Target, an HPt domain-containing protein from Clostridium: MNITEKDLVVEVKEKYRDLVPIFLNARLSDVEKLEVAVEFSDFETVGLIGHSIHGAGGSYGFQFASKLGEELEAAAARENSTEIIAIINSLREYLASVKVTYID

Starting antibody Fv: VH: EVQLVESGGGLVQPGGSLRLSCAASGYTFSDYLMNWVRQAPGKGLEWVGWIYTGGGKPTYAADFKRRFTFSLDTSKSTAYLQMNSLRAEDTAVYYCAKKNQYYYSYSIGFAVWGQGTLVTVSS VL: DIQLTQSPSSLSASVGDRVTITCSASQDISRWLNWYQQKPGKAPKVLIYFANRLQSGVPSRFSGSGSGTDFTLTISSLQPEDFATYYCQQAYLARRTFGQGTKVEIK

Predicted structure:
């Protein structure tokens, strides 16, 4: 999945500034859990984490992260480790590149 | 401040055992990979493996799987490396290392390292 | 496992020189290549991550390039504090591997 420049910018109201690091740090933890799960071929856990990222990403307006979560669920159902590794790496790049701008 | 501090190094005879500690502070210890890296005197860096601090699942580089064991004490935010059947070639400085935990200061590389602890295996 | 080969193993250079170090991977690792600097008696310090991104606090004279299997670290104008050993590391897999290192010595 290709990351576009618009995917990398998320606008958040200033009063919610303190929630953004909590949300994003939880996604950094998810990356580590995914790396463990794929190493041990734990596709059930990959699917569960993918589902969680899909929901949380959508709820917080991080649409590209949400799409990657959906893709993780699908790749886990196919039990395709190579595909899962590629999606994990897309998530890592996204988290390293996403910019949050604050409005109001 | 995120910090890692190794300890437990020393002189040991071949065939002996030693347990190294990596005490972590300044962040939530659980749910991250803790890496062990060693460096023999005058030689390069060698990845030993990692342990997942949220469940204790370890992964080792092939050469270490039989003789080295990772473990955790989460109540002390500490990772351990148990080394058994030590050989002269295990003489090295041993580091623990991890990626940065905070989004705004993220790193894909190992941004946090301890100072290292020296293990010398000699008769 | 993914093998990384650095070249050269060592080099001698003067302050102000442009220094180039290469790293070759045994398979395509995309841009998942990091560079570390290590001074004697110290832990390694990450300089470059994701092939070409400068770690915070690292001087702009350091730069990285490459993708796939071939990567380069460049120091545009060598400074006295840059005499060190440099390592590449692949991060494509959670099972990390390091190159053998390149020692940069003062001439």

The site is mostly helical, with an acidic stretch (Glu32, Glu35, Glu39), a polar patch (Asn89, Arg92, Glu93) and nonpolar residues such as Leu24, Leu28, Val36 and Leu95. Antibody residues are marked heavy or light, and unmarked residues are the target's. Numbering runs sequentially along each chain. The parent is the best design so far. All structures and outcomes are computed, and none has been confirmed by experiment.

## Step 1

Does heavy D31H + light L93W compromise binding?

Result: No, predicted binding is intact. In CDR-H1, heavy His31 lies against Lys33 as the aspartate did. In CDR-L3, light Trp93 keeps the leucine's contact with Ile85. The larger rings find no new partners, and the parent stays.

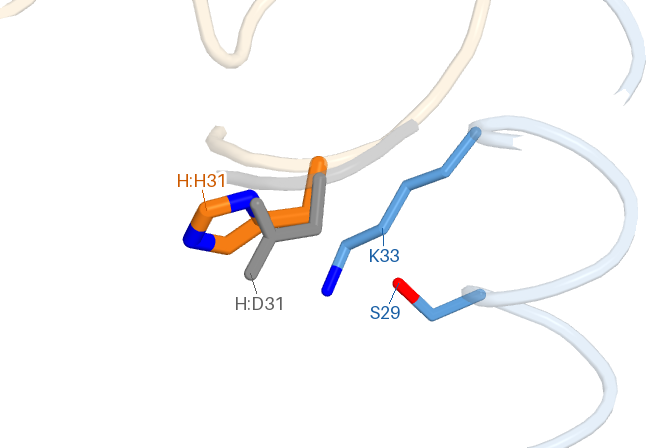
Heavy D31H near Ser29 and Lys33, with the old side chain gray, the new one orange and target residues blue. Here and below, any dashes link polar atoms that lie close in one sampled model; the discussion ignores those that don't recur across predictions.

## Step 2

Would swapping the parent for heavy K99H + light A94N improve binding?

Result: No, a large predicted setback. In the parent, heavy Lys99 of CDR-H3 forms salt bridges with Glu32 and Glu35, and light Ala94 rests against Glu35. The variant cannot be placed reliably, so its contacts are unknown. Histidine, shorter and mostly neutral, plausibly serves these glutamates poorly, but the asparagine may also be responsible. Both substitutions are dropped.

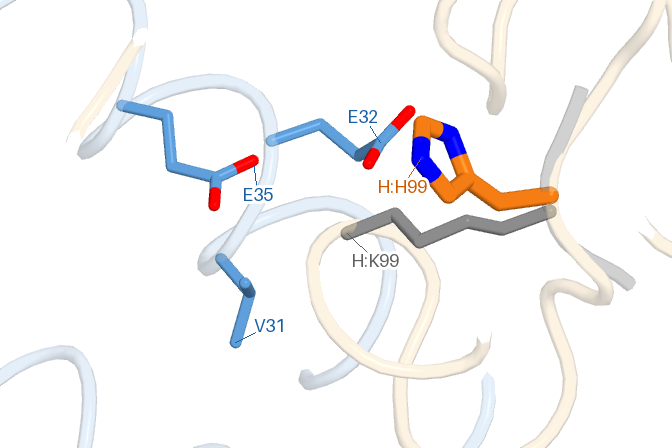
Heavy K99H, laid onto the parent's pose, near Val31, Glu32 and Glu35.

## Step 3

Would heavy G54E + heavy Y102D bind any differently from the parent?

Result: Yes, more strongly in the prediction. Heavy position 54 in CDR-H2 has no stable contact as glycine or glutamate, and heavy position 102 in CDR-H3 only grazes Asn25 and Leu28 either way. The contacts do not explain the gain. Both substitutions carry forward.

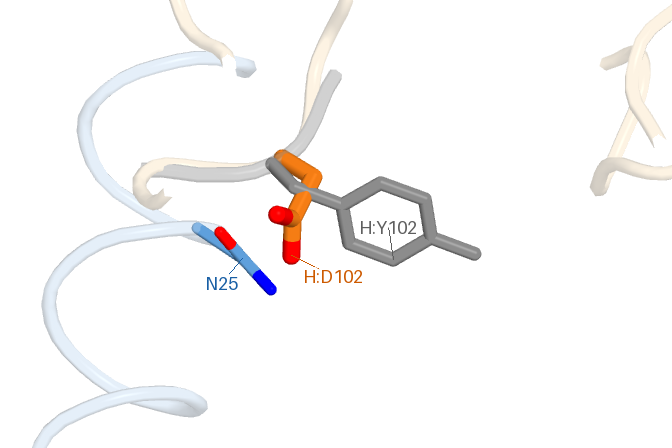
Heavy Y102D beside Asn25.

## Step 4

A quick check on heavy D31S + heavy P58M: gain, loss or wash?

Result: A predicted gain. Heavy Ser31 gives up the aspartate's packing against Lys33 and only brushes Ser29, Glu32 and Lys33. Heavy position 58 in CDR-H2 remains at the edge of Phe40. Elsewhere, heavy Tyr52 reaches Glu32 and heavy Asp102 hydrogen-bonds to Asn25, so the benefit may be indirect. This pair joins the parent.

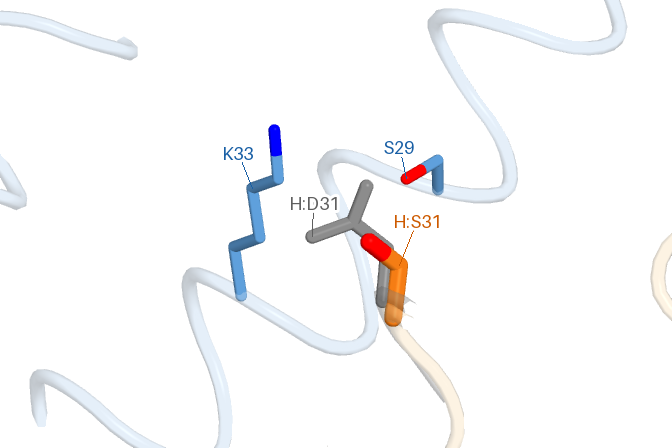
Heavy D31S near Ser29 and Lys33.

## Step 5

How does heavy Y104Q + light L93M affect binding?

Result: Predicted binding is unaltered. Heavy Gln104 loses the tyrosine's contact with Pro21, which heavy Tyr103 picks up. Flexible light Met93 reaches Glu35 and Ile88 as well as Ile85, while heavy Gln101 loses contacts with Leu28 and Glu32. Gains and losses may cancel, and the parent stays.

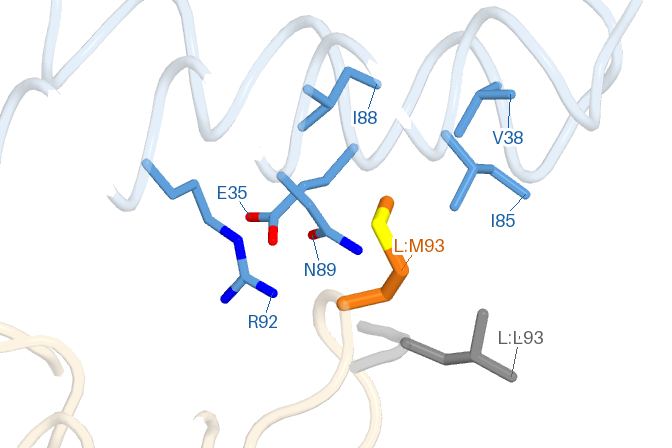
Light L93M among Glu35, Ile85, Ile88 and Asn89.

## Step 6

Is binding compromised by heavy L33I + light W32H?

Result: No, it is predicted to hold. Heavy Ile33 touches Glu32 and Val36 but lacks the leucine's backbone hydrogen bond to Glu32. In CDR-L1, light Trp32 covers Asn89, Arg92 and Glu93, whereas histidine contacts only Asn89, hydrogen-bonding to its backbone. The large ring appears dispensable, but neither substitution is kept.

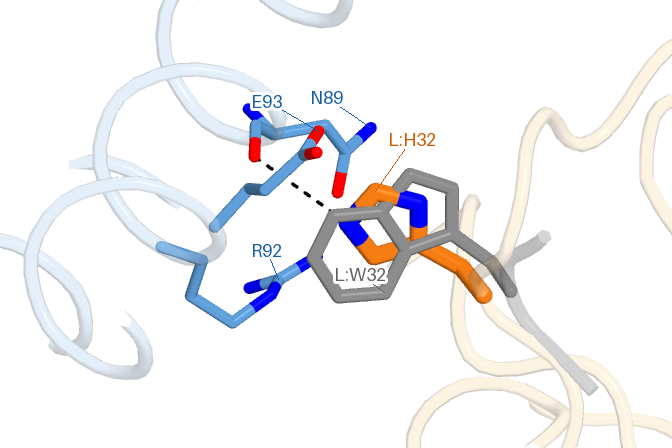
Light W32H facing Asn89, Arg92 and Glu93.

## Step 7

Would moving to heavy Q101P + light W32S improve on the parent?

Result: Yes, a predicted improvement. Heavy Gln101 packs against and hydrogen-bonds to Leu28 and Glu32, while proline merely skims Asn25. Light Ser32 trades the tryptophan's broad contact for a hydrogen bond to Asn89. Meanwhile heavy Tyr103 settles against Leu28 and Leu95 and bonds to the Leu95 backbone.

Proline may stiffen CDR-H3, and serine may suit the polar patch, but their contributions cannot be separated. The variant becomes the parent.

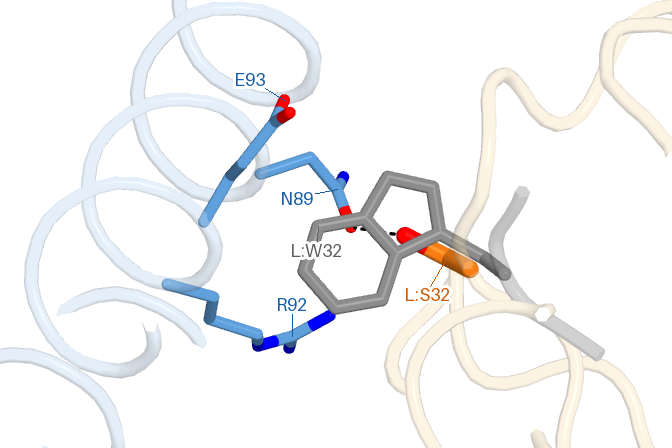
Light W32S facing Asn89, Arg92 and Glu93.

## Step 8

Would light F50K + light A94R change how the antibody binds?

Result: Yes, it is predicted to bind far more weakly. In CDR-L2, light Lys50 forms a salt bridge with Glu93 but loses the phenylalanine's packing against Arg92. Light Arg94 leaves Glu35 for Val38 and a salt bridge with Glu39. Light Arg95 stops packing against Glu39, and heavy Tyr106 loses contacts with Arg92 and Leu95.

The new charges may disturb a fit worth more than their salt bridges. As in step 2, light Ala94 is replaced, though never alone. The parent stays.

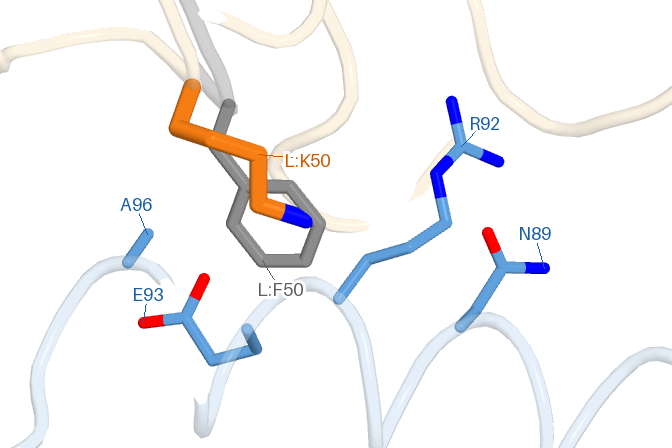
Light F50K near Asn89, Arg92, Glu93 and Ala96.

## Step 9

Is heavy T59N + heavy I108E a gain, a loss or a wash?

Result: A wash in the model. In CDR-H2, heavy Asn59 keeps the threonine's hydrogen bond to Glu39. In CDR-H3, heavy Glu108 lies against Arg92 as isoleucine did and adds a salt bridge, while heavy Trp50 loses Glu39 and Phe40. The cost of stripping water from a charge may offset the new pairing. Neither substitution is kept.

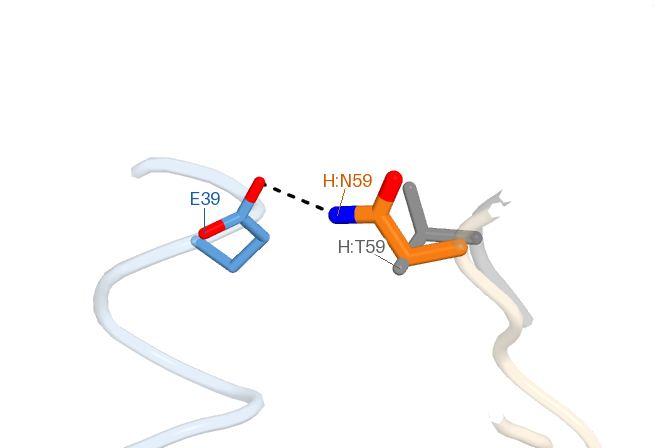
Heavy T59N beside Glu39.

## Step 10

What is the effect of heavy Y103W + light R96P?

Result: Neutral for predicted binding. Heavy Trp103 retains Leu24 and the hydrogen bonds to Asn25 and Leu95, shifting its packing from Leu28 and Leu95 to Val98. Light Pro96 gives up the arginine's salt bridge with Glu35, but also its likely repulsion with Arg92. Heavy Lys99 takes over Glu35, which may compensate. The parent is unchanged.

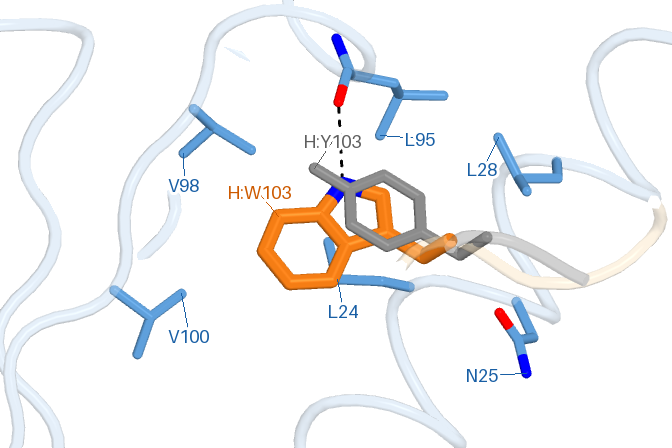
Heavy Y103W among Leu24, Asn25, Leu28, Leu95 and Val98.

## Step 11

Does binding suffer with heavy L33R + light S30G?

Result: No, predicted binding is about the same. Heavy Arg33 keeps the backbone hydrogen bond to Glu32, reaches Val36 and forms salt bridges with Glu32 and Glu35. Light position 30 has no lasting contact either way. Heavy Lys99 and light Arg96 already pair with these glutamates in the parent, so another cation may be redundant. The parent stays.

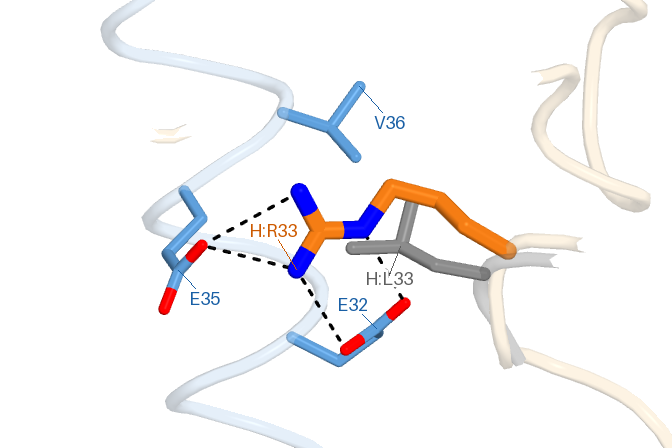
Heavy L33R near Glu32, Glu35 and Val36.

## Step 12

Would heavy S31D + heavy Y104E be an improvement on the parent?

Result: No, a lateral change in the prediction. Heavy Asp31, like the serine, only skirts the target, and heavy Glu104 loses the tyrosine's contact with Pro21. Restoring aspartate at no net cost cautions against crediting serine alone for step 4. The pair is set aside.

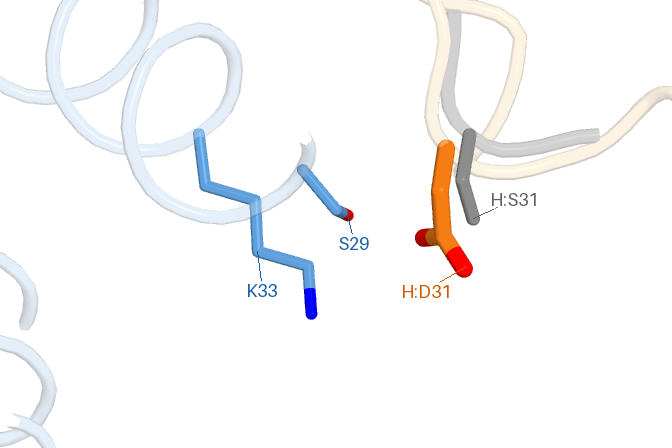
Heavy S31D near Ser29 and Lys33.

## Step 13

Would heavy Y32D + heavy D102E bind differently from the parent?

Result: No, essentially no differently in the model. Heavy Tyr32 in CDR-H1 hardly meets Glu32, and aspartate puts a like charge near it. Heavy Glu102 stays as marginal to Asn25 and Leu28 as the aspartate. Both positions seem peripheral enough to tolerate an acid. Nothing carries forward.

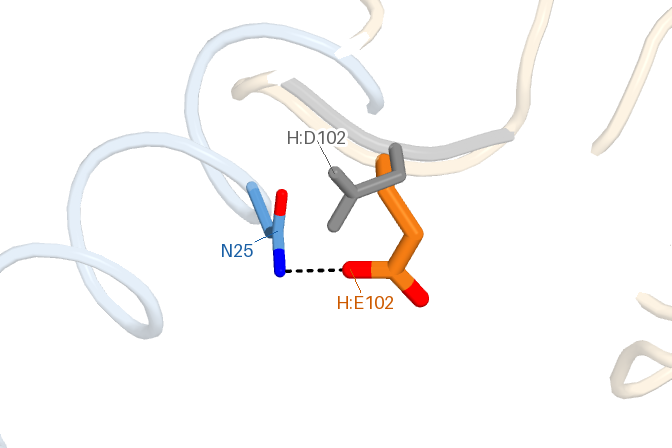
Heavy D102E beside Asn25.

## Step 14

Gain, loss or wash for heavy Y32F + heavy Y104V?

Result: A predicted wash. Heavy Phe32 packs against Glu32 more than the tyrosine did, while heavy Val104 loses Pro21. Heavy Tyr103 also lets go of Leu95, so that contact alone is unlikely to explain step 7. The parent stays.

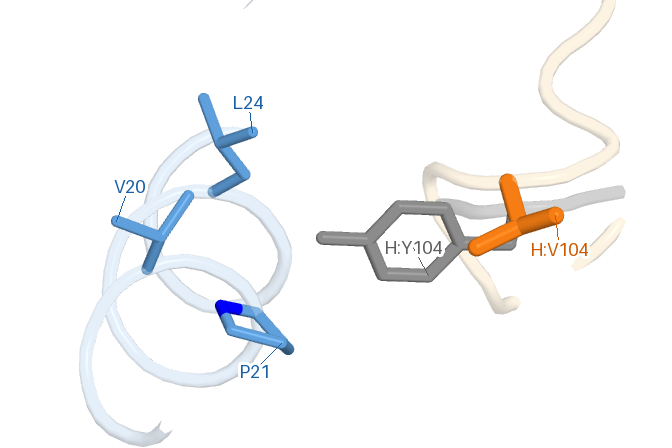
Heavy Y104V near Val20, Pro21 and Leu24.

## Step 15

How does heavy M58P + heavy I108L affect binding?

Result: Predicted binding is unaltered. Heavy position 58 still only grazes Phe40, and heavy Leu108 rests against Arg92 like its isomer. Heavy Thr59 loses its hydrogen bond to Glu39 without evident cost. Both reversals of step 4 are thus neutral in their pairs, leaving that gain unassigned. The parent stays.

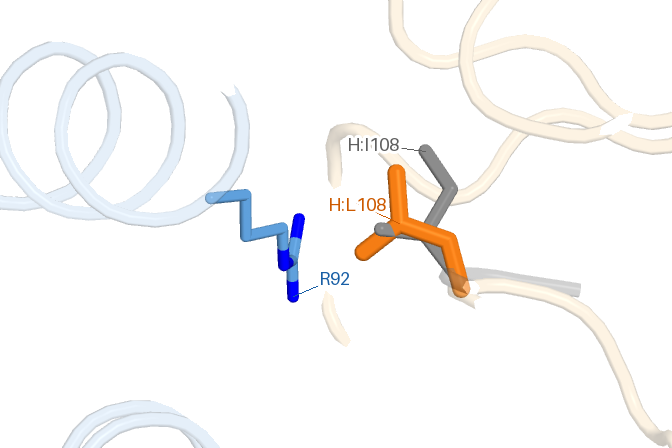
Heavy I108L beside Arg92.

## The resulting design

The best design comes from step 7 and carries heavy D31S + G54E + P58M + Q101P + Y102D and light W32S. It is predicted to bind far better than the start, with a confidently modelled interface.

Final sequences: VH: EVQLVESGGGLVQPGGSLRLSCAASGYTFSSYLMNWVRQAPGKGLEWVGWIYTEGGKMTYAADFKRRFTFSLDTSKSTAYLQMNSLRAEDTAVYYCAKKNPDYYSYSIGFAVWGQGTLVTVSS VL: DIQLTQSPSSLSASVGDRVTITCSASQDISRSLNWYQQKPGKAPKVLIYFANRLQSGVPSRFSGSGSGTDFTLTISSLQPEDFATYYCQQAYLARRTFGQGTKVEIK

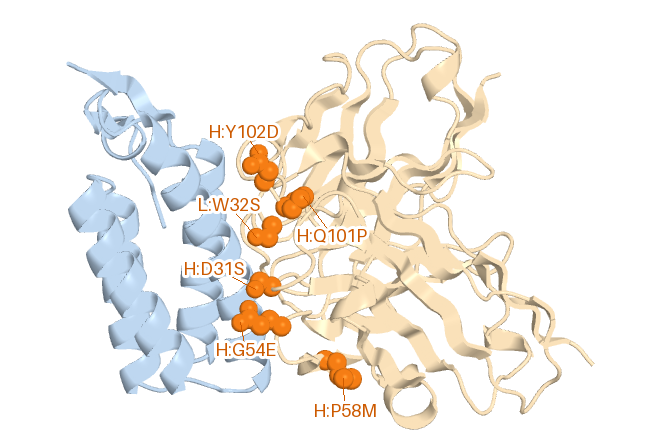
The final complex, with the target pale blue, the antibody pale orange and side chains that differ from the start as orange spheres.

## What this target wants

The predictions favor positive side chains facing the acidic stretch: heavy Lys99 at Glu32, and light Arg95 at Glu39. Light Arg96 pairs with Glu35 but seems replaceable. Aromatics cover the nonpolar surfaces, with heavy Trp50 and Tyr52 around Val36, and heavy Tyr103 and Tyr106 around Leu28 and Leu95. Tryptophan also serves at heavy position 103.

At the polar patch, the favored arrangement has small light Ser32 bonding to Asn89, light Arg31 pairing with Glu93, and light Phe50 lying over Arg92 and Glu93. Light Ser32 arrives together with heavy Pro101, so the two are best kept as a pair. Heavy positions 31, 32, 33 and 104 and light position 93 appear tolerant.

The predictions argue against replacing heavy Lys99 or light Phe50, or enlarging light Ala94, although the paired substitutions leave individual blame uncertain. They also discourage adding salt bridges for their own sake, since those made from heavy positions 33 and 108 and light positions 50 and 94 come with no predicted gain.